The binder covers a mostly helical surface of a DNA-binding MarR family transcriptional regulator from Pseudomonadota. This surface runs from an aromatic patch, through a largely polar middle, to a stretch rich in lysine and arginine. The binder is a 67-residue minibinder with two helices joined by a loop.

Target sequence: MADLPAVPSSQPFVDGYLAYLLARASHLISGEFHREVEASGLSVQEWRVLATLADRPDCTVGALAEITLTKQPTLTKLVDRMAHDGLVLRRAGKTDRRQALVSITPRGLALVQPLLERAAQHERAVLNDFGVRQGAQLKETLRQLIALHTQR

Starting binder sequence: MTAREILEELERAHEDYEDRAAEFMENVDDSDDGAAAARKVLNEQYKRTEIYLVIKALLEAYILRNS

Here is the predicted structure of the unmutated complex.
Amino acid sequence: MADLPAVPSSQPFVDGYLAYLLARASHLISGEFHREVEASGLSVQEWRVLATLADRPDCTVGALAEITLTKQPTLTKLVDRMAHDGLVLRRAGKTDRRQALVSITPRGLALVQPLLERAAQHERAVLNDFGVRQGAQLKETLRQLIALHTQR
Amino acid sequence: MTAREILEELERAHEDYEDRAAEFMENVDDSDDGAAAARKVLNEQYKRTEIYLVIKALLEAYILRNS
């Protein structure tokens, strides 16, 4: 390409745009581990459902759809298949009986437990060159950012 | 097409893909082959969504800079 005059902007705006930085970093980091999930025979959405439910007693199908970045009708079918396979249980909500609640079974927990350990190992490797203290600070900053935008 | 029009088309195409993925999941059978096909679609859905979010953020940055 021929030499061009200096770009009027001294920096690409995209490199400083927060949403792009977050999306790009997430894509690069999660892609490394998600290839391992796929090799184990699980979809990424199945992994996210089981990992989410391993840490809490239950979750609505709507909340799981948001976590997995999946439309709720698609996630409902996934949950039904996972329930058929004995990995999760589905039941009506106490306050709103039309809300489906999902919880993990002992079989689902046993399936996800090795992947949780490998996910923790992957995260430690990712943060090792970045610095453990800087990584902890980054995670805390991101939690605060998420909380500010969730409360609005 | 303006960048806003391109972004709107990108969003429509993603929604249409999500609707087709949901229809596939509703109709896939319970066989081992069906389960394998369902996992493939879910993995493709995940990958398309990640790429979509990156491209959407890029277009949003461009629109903001040129507004």
């Amino acid at each position: 390409m021929a030499d061009l005059p200096a770009v009027p902007s001294s920096q690409p705006f995209v490199d400083g745009y927060l949403a792009y930085l977050l999306a790009r970093a997430s894509h690069l980091i999660s892609g490394e581990f998600h290839r391992e999930v796929e090799a184990s025979g699980l979809s990424v959405q199945e992994w996210r459902v089981l990992a989410t439910l391993a840490d809490r007693p239950d979750c609505t199908v709507g909340a799981l759809a948001e976590i997995t970045l999946t439309k709720q009708p698609t996630l409902t079918k996934l949950v039904d298949r996972m329930a058929h396979d004995g990995l999760v249980l589905r039941r009506a909500g106490k306050t709103d009986r039309r809300q489906a609640l999902v919880s993990i079974t002992p079989r689902g927990l046993a399936l996800v437990q090795p992947l949780l350990e490998r996910a923790a190992q992957h995260e430690r490797a990712v943060l090792n060159d970045f610095g453990v203290r800087q990584g902890a600070q980054l995670k805390e900053t991101l939690r605060q950012l998420i909380a500010l935008h969730t409360q609005r | 097409m303006t960048a806003r029009e391109i972004l709107e088309e990108l969003e429509r195409a993603h929604e249409d893909y999500e609707d087709r993925a949901a229809e596939f999941m509703e109709n896939v059978d319970d066989s081992d082959d069906g389960a394998a096909a369902a996992r493939k679609v879910l993995n493709e859905q995940y990958k398309r969504t990640e790429i979509y979010l990156v491209i959407k953020a890029l277009l949003e940055a461009y629109i903001l800079r040129n507004s």

All structures and effects described here are computed predictions, not measurements. Each mutant is made from the best design so far, called the current lead, and ranked against it. All mutations are in the binder.

Does R39V strengthen predicted binding to the target?

Result: No, predicted binding gets weaker. On the binder's second helix, R39 forms a salt bridge with target E46, hydrogen-bonds to the backbone of target G41 and lies against target L42. The mutant cannot be placed reliably, but valine probably lacks the reach and charge this site needs. R39 stays.

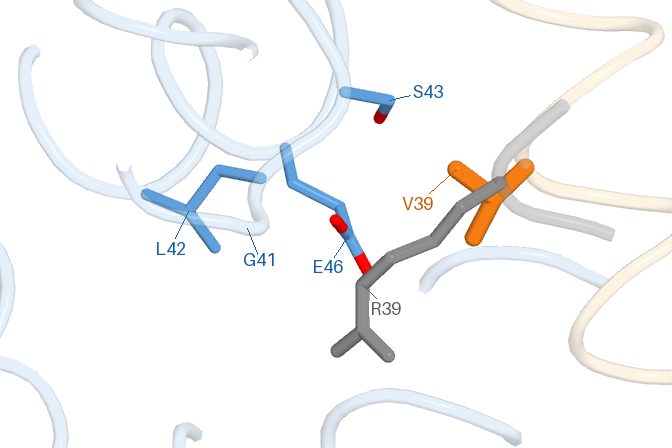
R39V beside target G41, L42, S43 and E46, with the old side chain gray, the new one orange and target residues blue. Each close-up shows one of several predicted models, with close polar atoms joined by dashes; the text follows the consensus of the predictions, so the two can differ.

Weaker or stronger in the prediction: the binder with Y46H?

Result: Neither. On the second helix, Y46 hydrogen-bonds to target S30 and H34 and rests against target H34, V44 and R48. Histidine keeps the H34 bond and the V44 contact, which may be enough, even though binder E50 also loses its bond to target S30. The current lead keeps tyrosine.

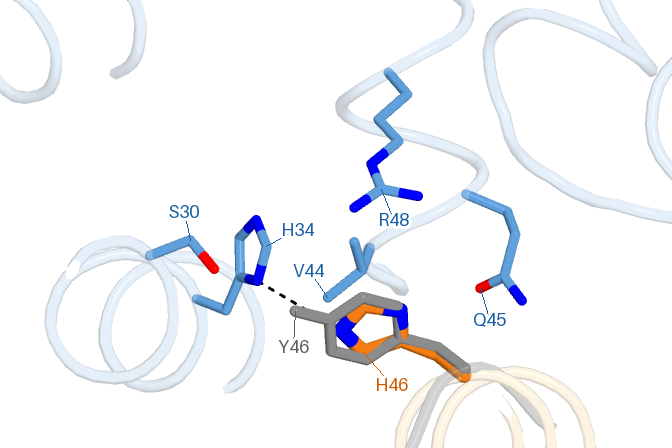
Y46H with target S30, H34, V44 and R48.

In what direction, if any, would L42H move modelled binding?

Result: Sharply downward. Binder L42, on the second helix, nestles against target S43 and Q45 and makes a backbone hydrogen bond with the latter. Histidine leaves the binding arrangement uncertain, perhaps because a rigid, polar ring fits poorly where leucine sits. The mutation is dropped.

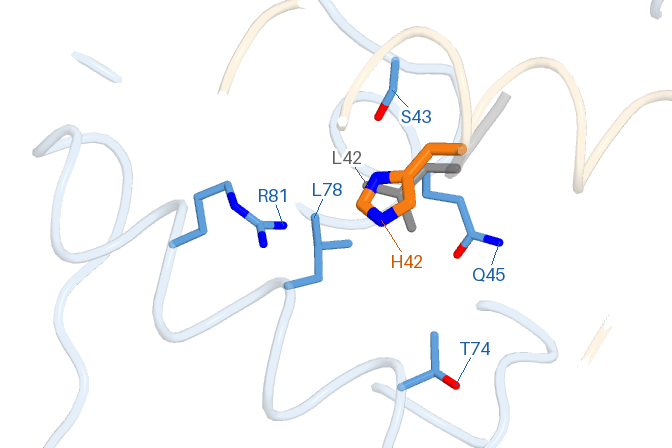
L42H among target S43, Q45, T74, L78 and R81.

Would E18W/V28Q/Y46L leave the binder binding any differently from the current lead?

Result: Yes, it is predicted to bind more weakly, and is set aside. In the current lead, first-helix E18 lies against target K71, loop residue V28 grazes target R81, and Y46 hydrogen-bonds to target S30 and H34. No dependable structure emerges for the mutant, and the loss cannot be assigned to any one mutation.

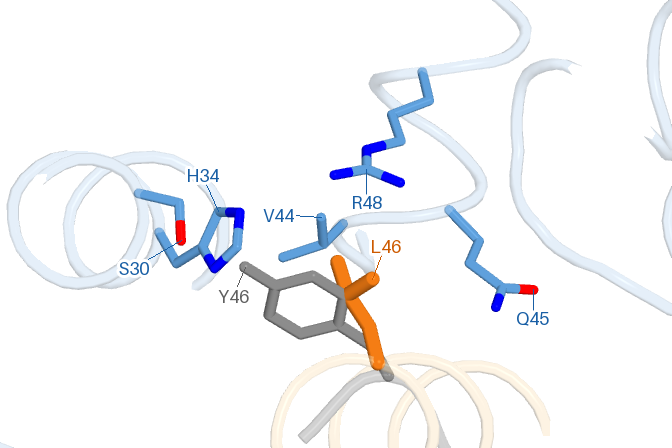
Y46L with target S30, H34, V44 and R48.

Is N43Y bad news for binding?

Result: Yes, predicted binding suffers. N43, on the binder's second helix, fits against target E38 and S43 and hydrogen-bonds to the backbone of target V44. The mutant's placement is unclear, but a bond to the backbone demands precise spacing, which the much larger tyrosine probably cannot match. N43 is retained.

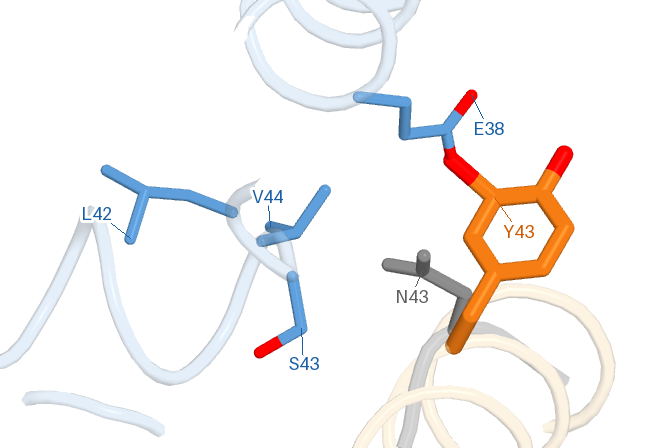
N43Y beside target E38, L42, S43 and V44.

Is L64I expected to strengthen binding?

Result: No, computed binding stays about the same. Near the end of the second helix, L64 only brushes target F13 and Y17, while isoleucine settles against both. The closer contact brings no evident benefit at this edge of the interface, and leucine stays.

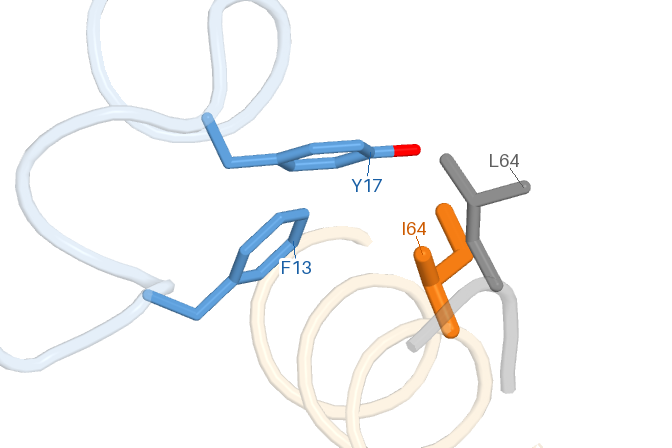
L64I next to target F13 and Y17.

Is the binder with A61I predicted to bind more weakly or more strongly?

Result: More weakly. A61, a helical turn before binder L64, tucks against target F13, V14 and Y17. Isoleucine suits such hydrophobic neighbours chemically, yet gives no trustworthy model of the complex, suggesting too little room for a branched side chain. Alanine is kept.

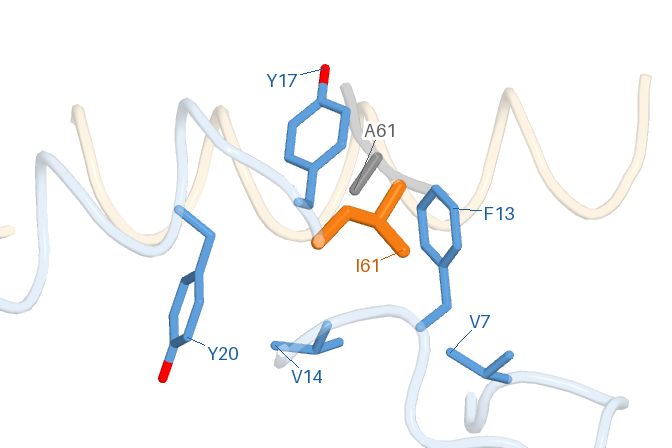
A61I among target V7, F13, V14, Y17 and Y20.

Which way, if at all, would V28L move predicted binding?

Result: It stays put. Valine and leucine alike only skim target R81 from the binder's loop. The mutant loses the salt bridge from binder D30 to target R81 and the backbone hydrogen bond between binder L42 and target Q45, so the contacts do not explain the even outcome. The current lead is unchanged.

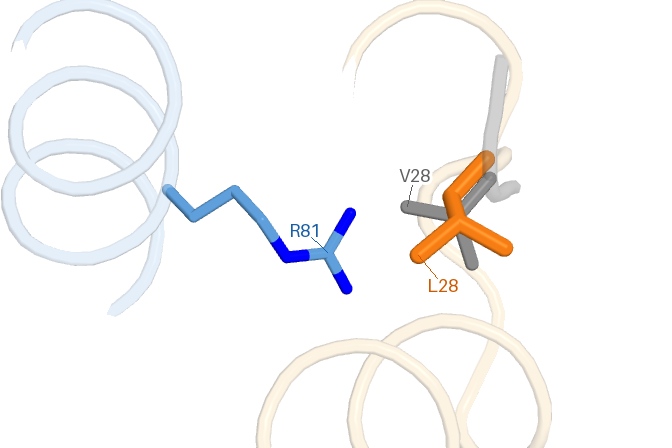
V28L near target R81.

Would E18F make any difference to binding?

Result: Yes, binding is expected to weaken. Binder E18 lies against target K71, where its negative charge may complement the lysine even without a salt bridge. Phenylalanine removes that charge and leaves the complex poorly defined. The earlier mutant containing E18W is consistent with this reading, and E18 stays.

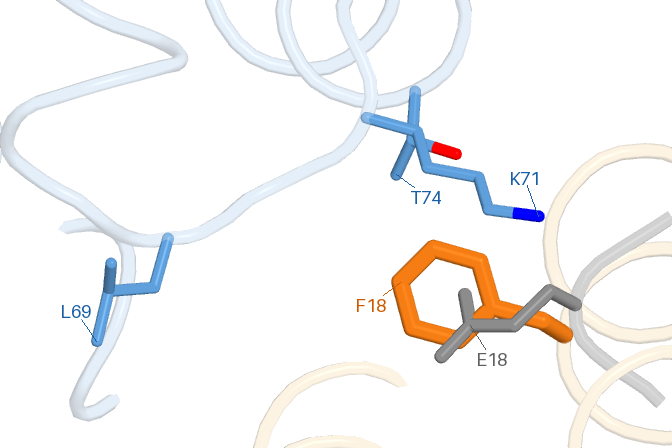
E18F with target L69, K71 and T74.

Does V28I/Y46D/K47D spell trouble for binding?

Result: Yes, modelled binding falls, and the mutant is discarded. Besides altering the loop, it removes the ring of binder Y46 and the charge that lets second-helix K47 form a salt bridge with target E38. Its own contacts are uncertain. Aspartates near that glutamate could be repelled, though these mutations are not tested separately.

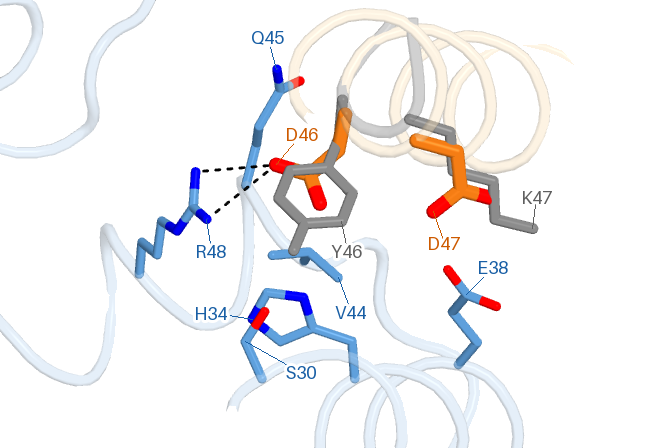
Y46D/K47D with target S30, H34, E38, V44 and R48.

Does I51E strengthen the binder's predicted hold on the target?

Result: Yes, predicted binding strengthens, and this mutant becomes the current lead. Neither isoleucine nor glutamate at this second-helix position touches the target consistently, although binder Y46 gains a contact with target L69. The benefit may be indirect, perhaps through how the helix sits; direct contacts do not explain it.

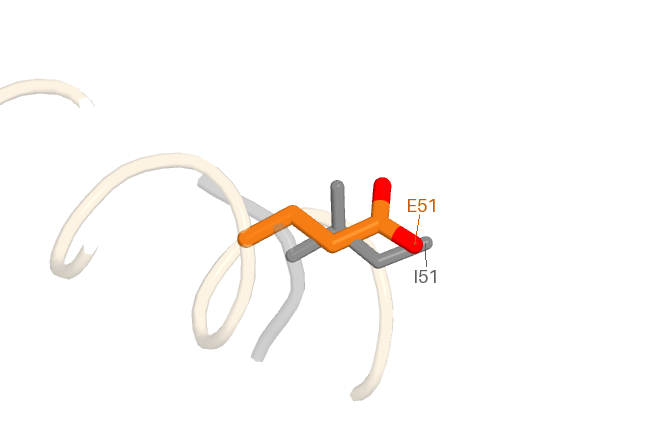
I51E on the binder, with no target residue near enough to be drawn.

Weaker or stronger, as modelled: the binder with M25Q?

Result: Much weaker. On the first helix, M25 leans on target K77, plausibly along the hydrocarbon part of the lysine. Glutamine is similar in length but polar, and the mutant has no well-defined position on the target. Nonpolar character therefore seems to matter here, and M25 remains.

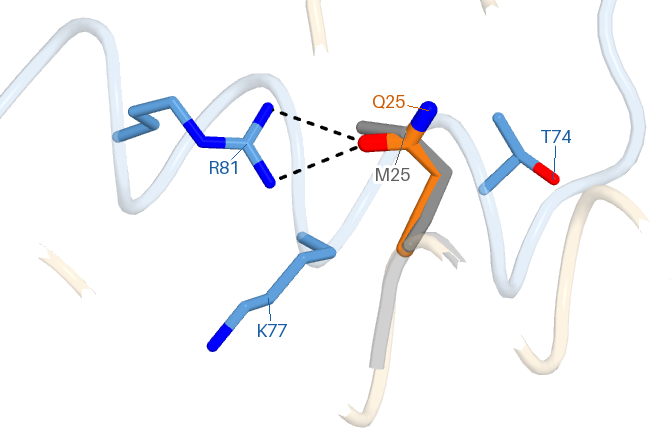
M25Q beside target T74, K77 and R81.

In what direction, if any, would A21Y/M25W/E50F shift computed binding?

Result: Far downward, so none of these mutations is kept. In the current lead, first-helix A21 scarcely reaches target T74, M25 meets target K77, and second-helix E50 hydrogen-bonds to target H27. The aromatic replacements may crowd the interface, and phenylalanine cannot make that hydrogen bond. The mutant's structure is unreliable, however, and the individual effects are unknown.

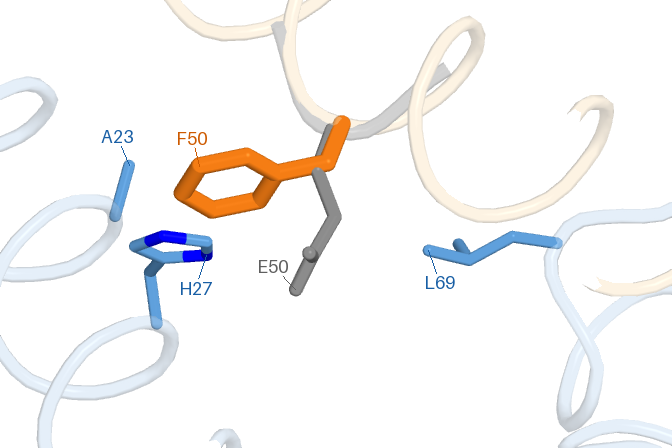
E50F, laid onto the earlier design's pose, with target A23, H27 and L69.

Would the Q45T mutant bind any differently from the current lead?

Result: Yes, more weakly in the prediction. From the second helix, binder Q45 hydrogen-bonds to target Q45 and T70 and to the backbone of target L69. Threonine retains only a faint touch on target Q45. Although polar, it appears too short to span the gap, so glutamine stays.

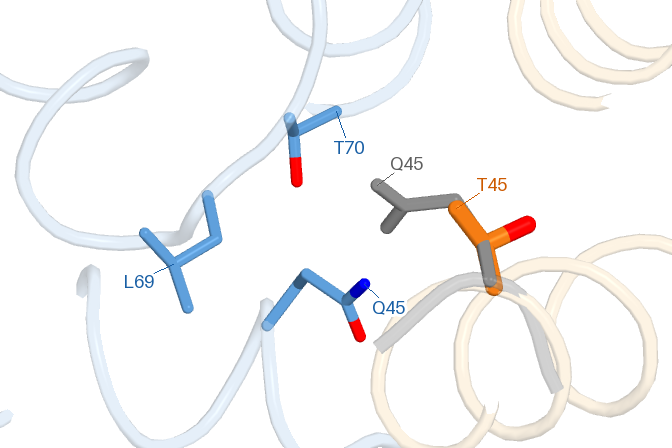
Binder mutation Q45T with target Q45, L69 and T70.

Is D30W bad news for binding?

Result: No, good news: predicted binding rises, and D30W joins I51E in the current lead. In the binder's loop, D30 forms a salt bridge with target R81. Tryptophan instead lies against that arginine and makes a backbone hydrogen bond with it, while binder D29 loses its own. Binder M25 and V54 also gain contacts with target T74 and R24, respectively. Aromatic rings often pair well with arginine, which may outweigh the lost salt bridge.

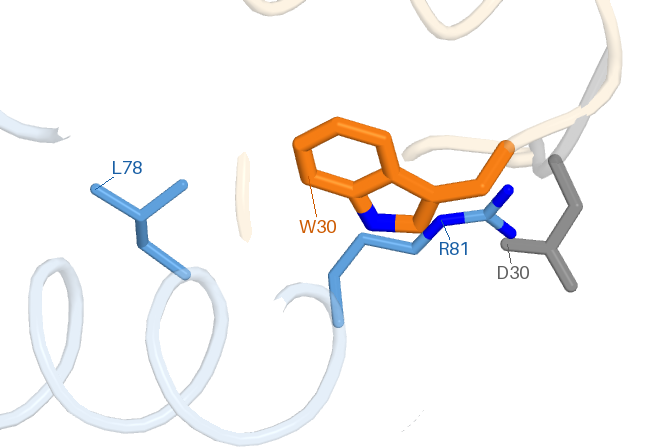
D30W beside target L78 and R81.

Does A21V/W30Y/A57L strengthen modelled binding?

Result: Yes, modelled binding strengthens greatly, and this mutant becomes the current lead. Binder V21, like alanine, hardly meets target T74. Y30 gives up tryptophan's backbone hydrogen bond but rests against both R81 and H84 of the target. On the second helix, A57 touches only target Y20, whereas leucine also reaches target Y17 and A19.

The binder shifts as well. Its V28 and D29 gain backbone hydrogen bonds with target R81, and its M25 trades target T74 for K77. Binder E50 loses a hydrogen bond to target S30, and binder V54 leaves target A23. Fuller packing at both ends of the interface may explain the gain, but no single mutation can be credited.

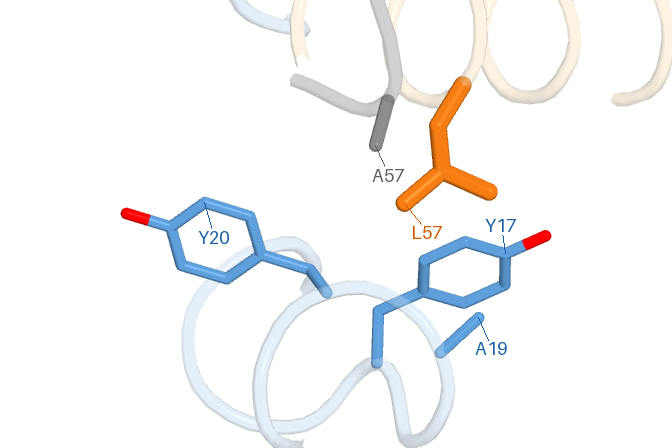
A57L with target Y17, A19 and Y20.

The best design overall carries A21V/D30Y/I51E/A57L relative to the start. It is predicted to bind far better than the starting binder, and its interface is modelled with confidence.

Final binder sequence: MTAREILEELERAHEDYEDRVAEFMENVDYSDDGAAAARKVLNEQYKRTEEYLVIKLLLEAYILRNS

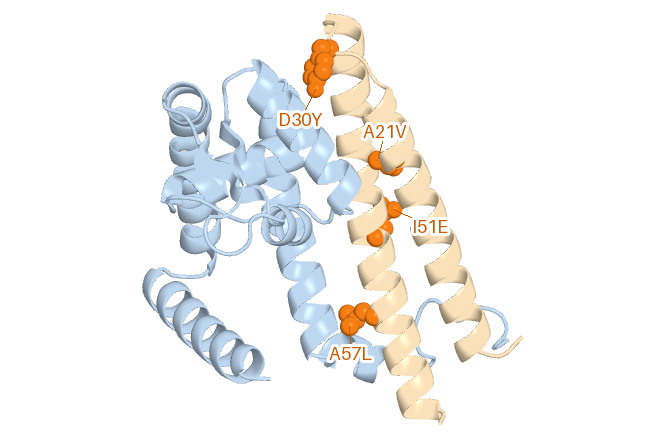
The whole final complex, with the target pale blue, the binder pale orange and the side chains that differ from the start as orange spheres.

Against this target, the predictions favor a second helix that meets the polar middle precisely: long, positive R39 for target E46, leucine at binder position 42, and the amides of binder N43 and Q45 for the target's backbone. Binder position 46 accepts tyrosine or histidine, both rings that can hydrogen-bond. Along the basic stretch, they favor acidic E18 beside target K71, nonpolar M25 against target K77, and an aromatic residue at position 30 against target R81. At the aromatic patch, they favor small A61, with binder L57 supported only as part of a combination. Away from direct contact, glutamate is preferred to isoleucine at binder position 51.

The changes to avoid in the binder, by these predictions, are shortening R39 or Q45, making L42 or M25 polar, putting an aromatic ring at position 18 or 43, and adding bulk at position 61.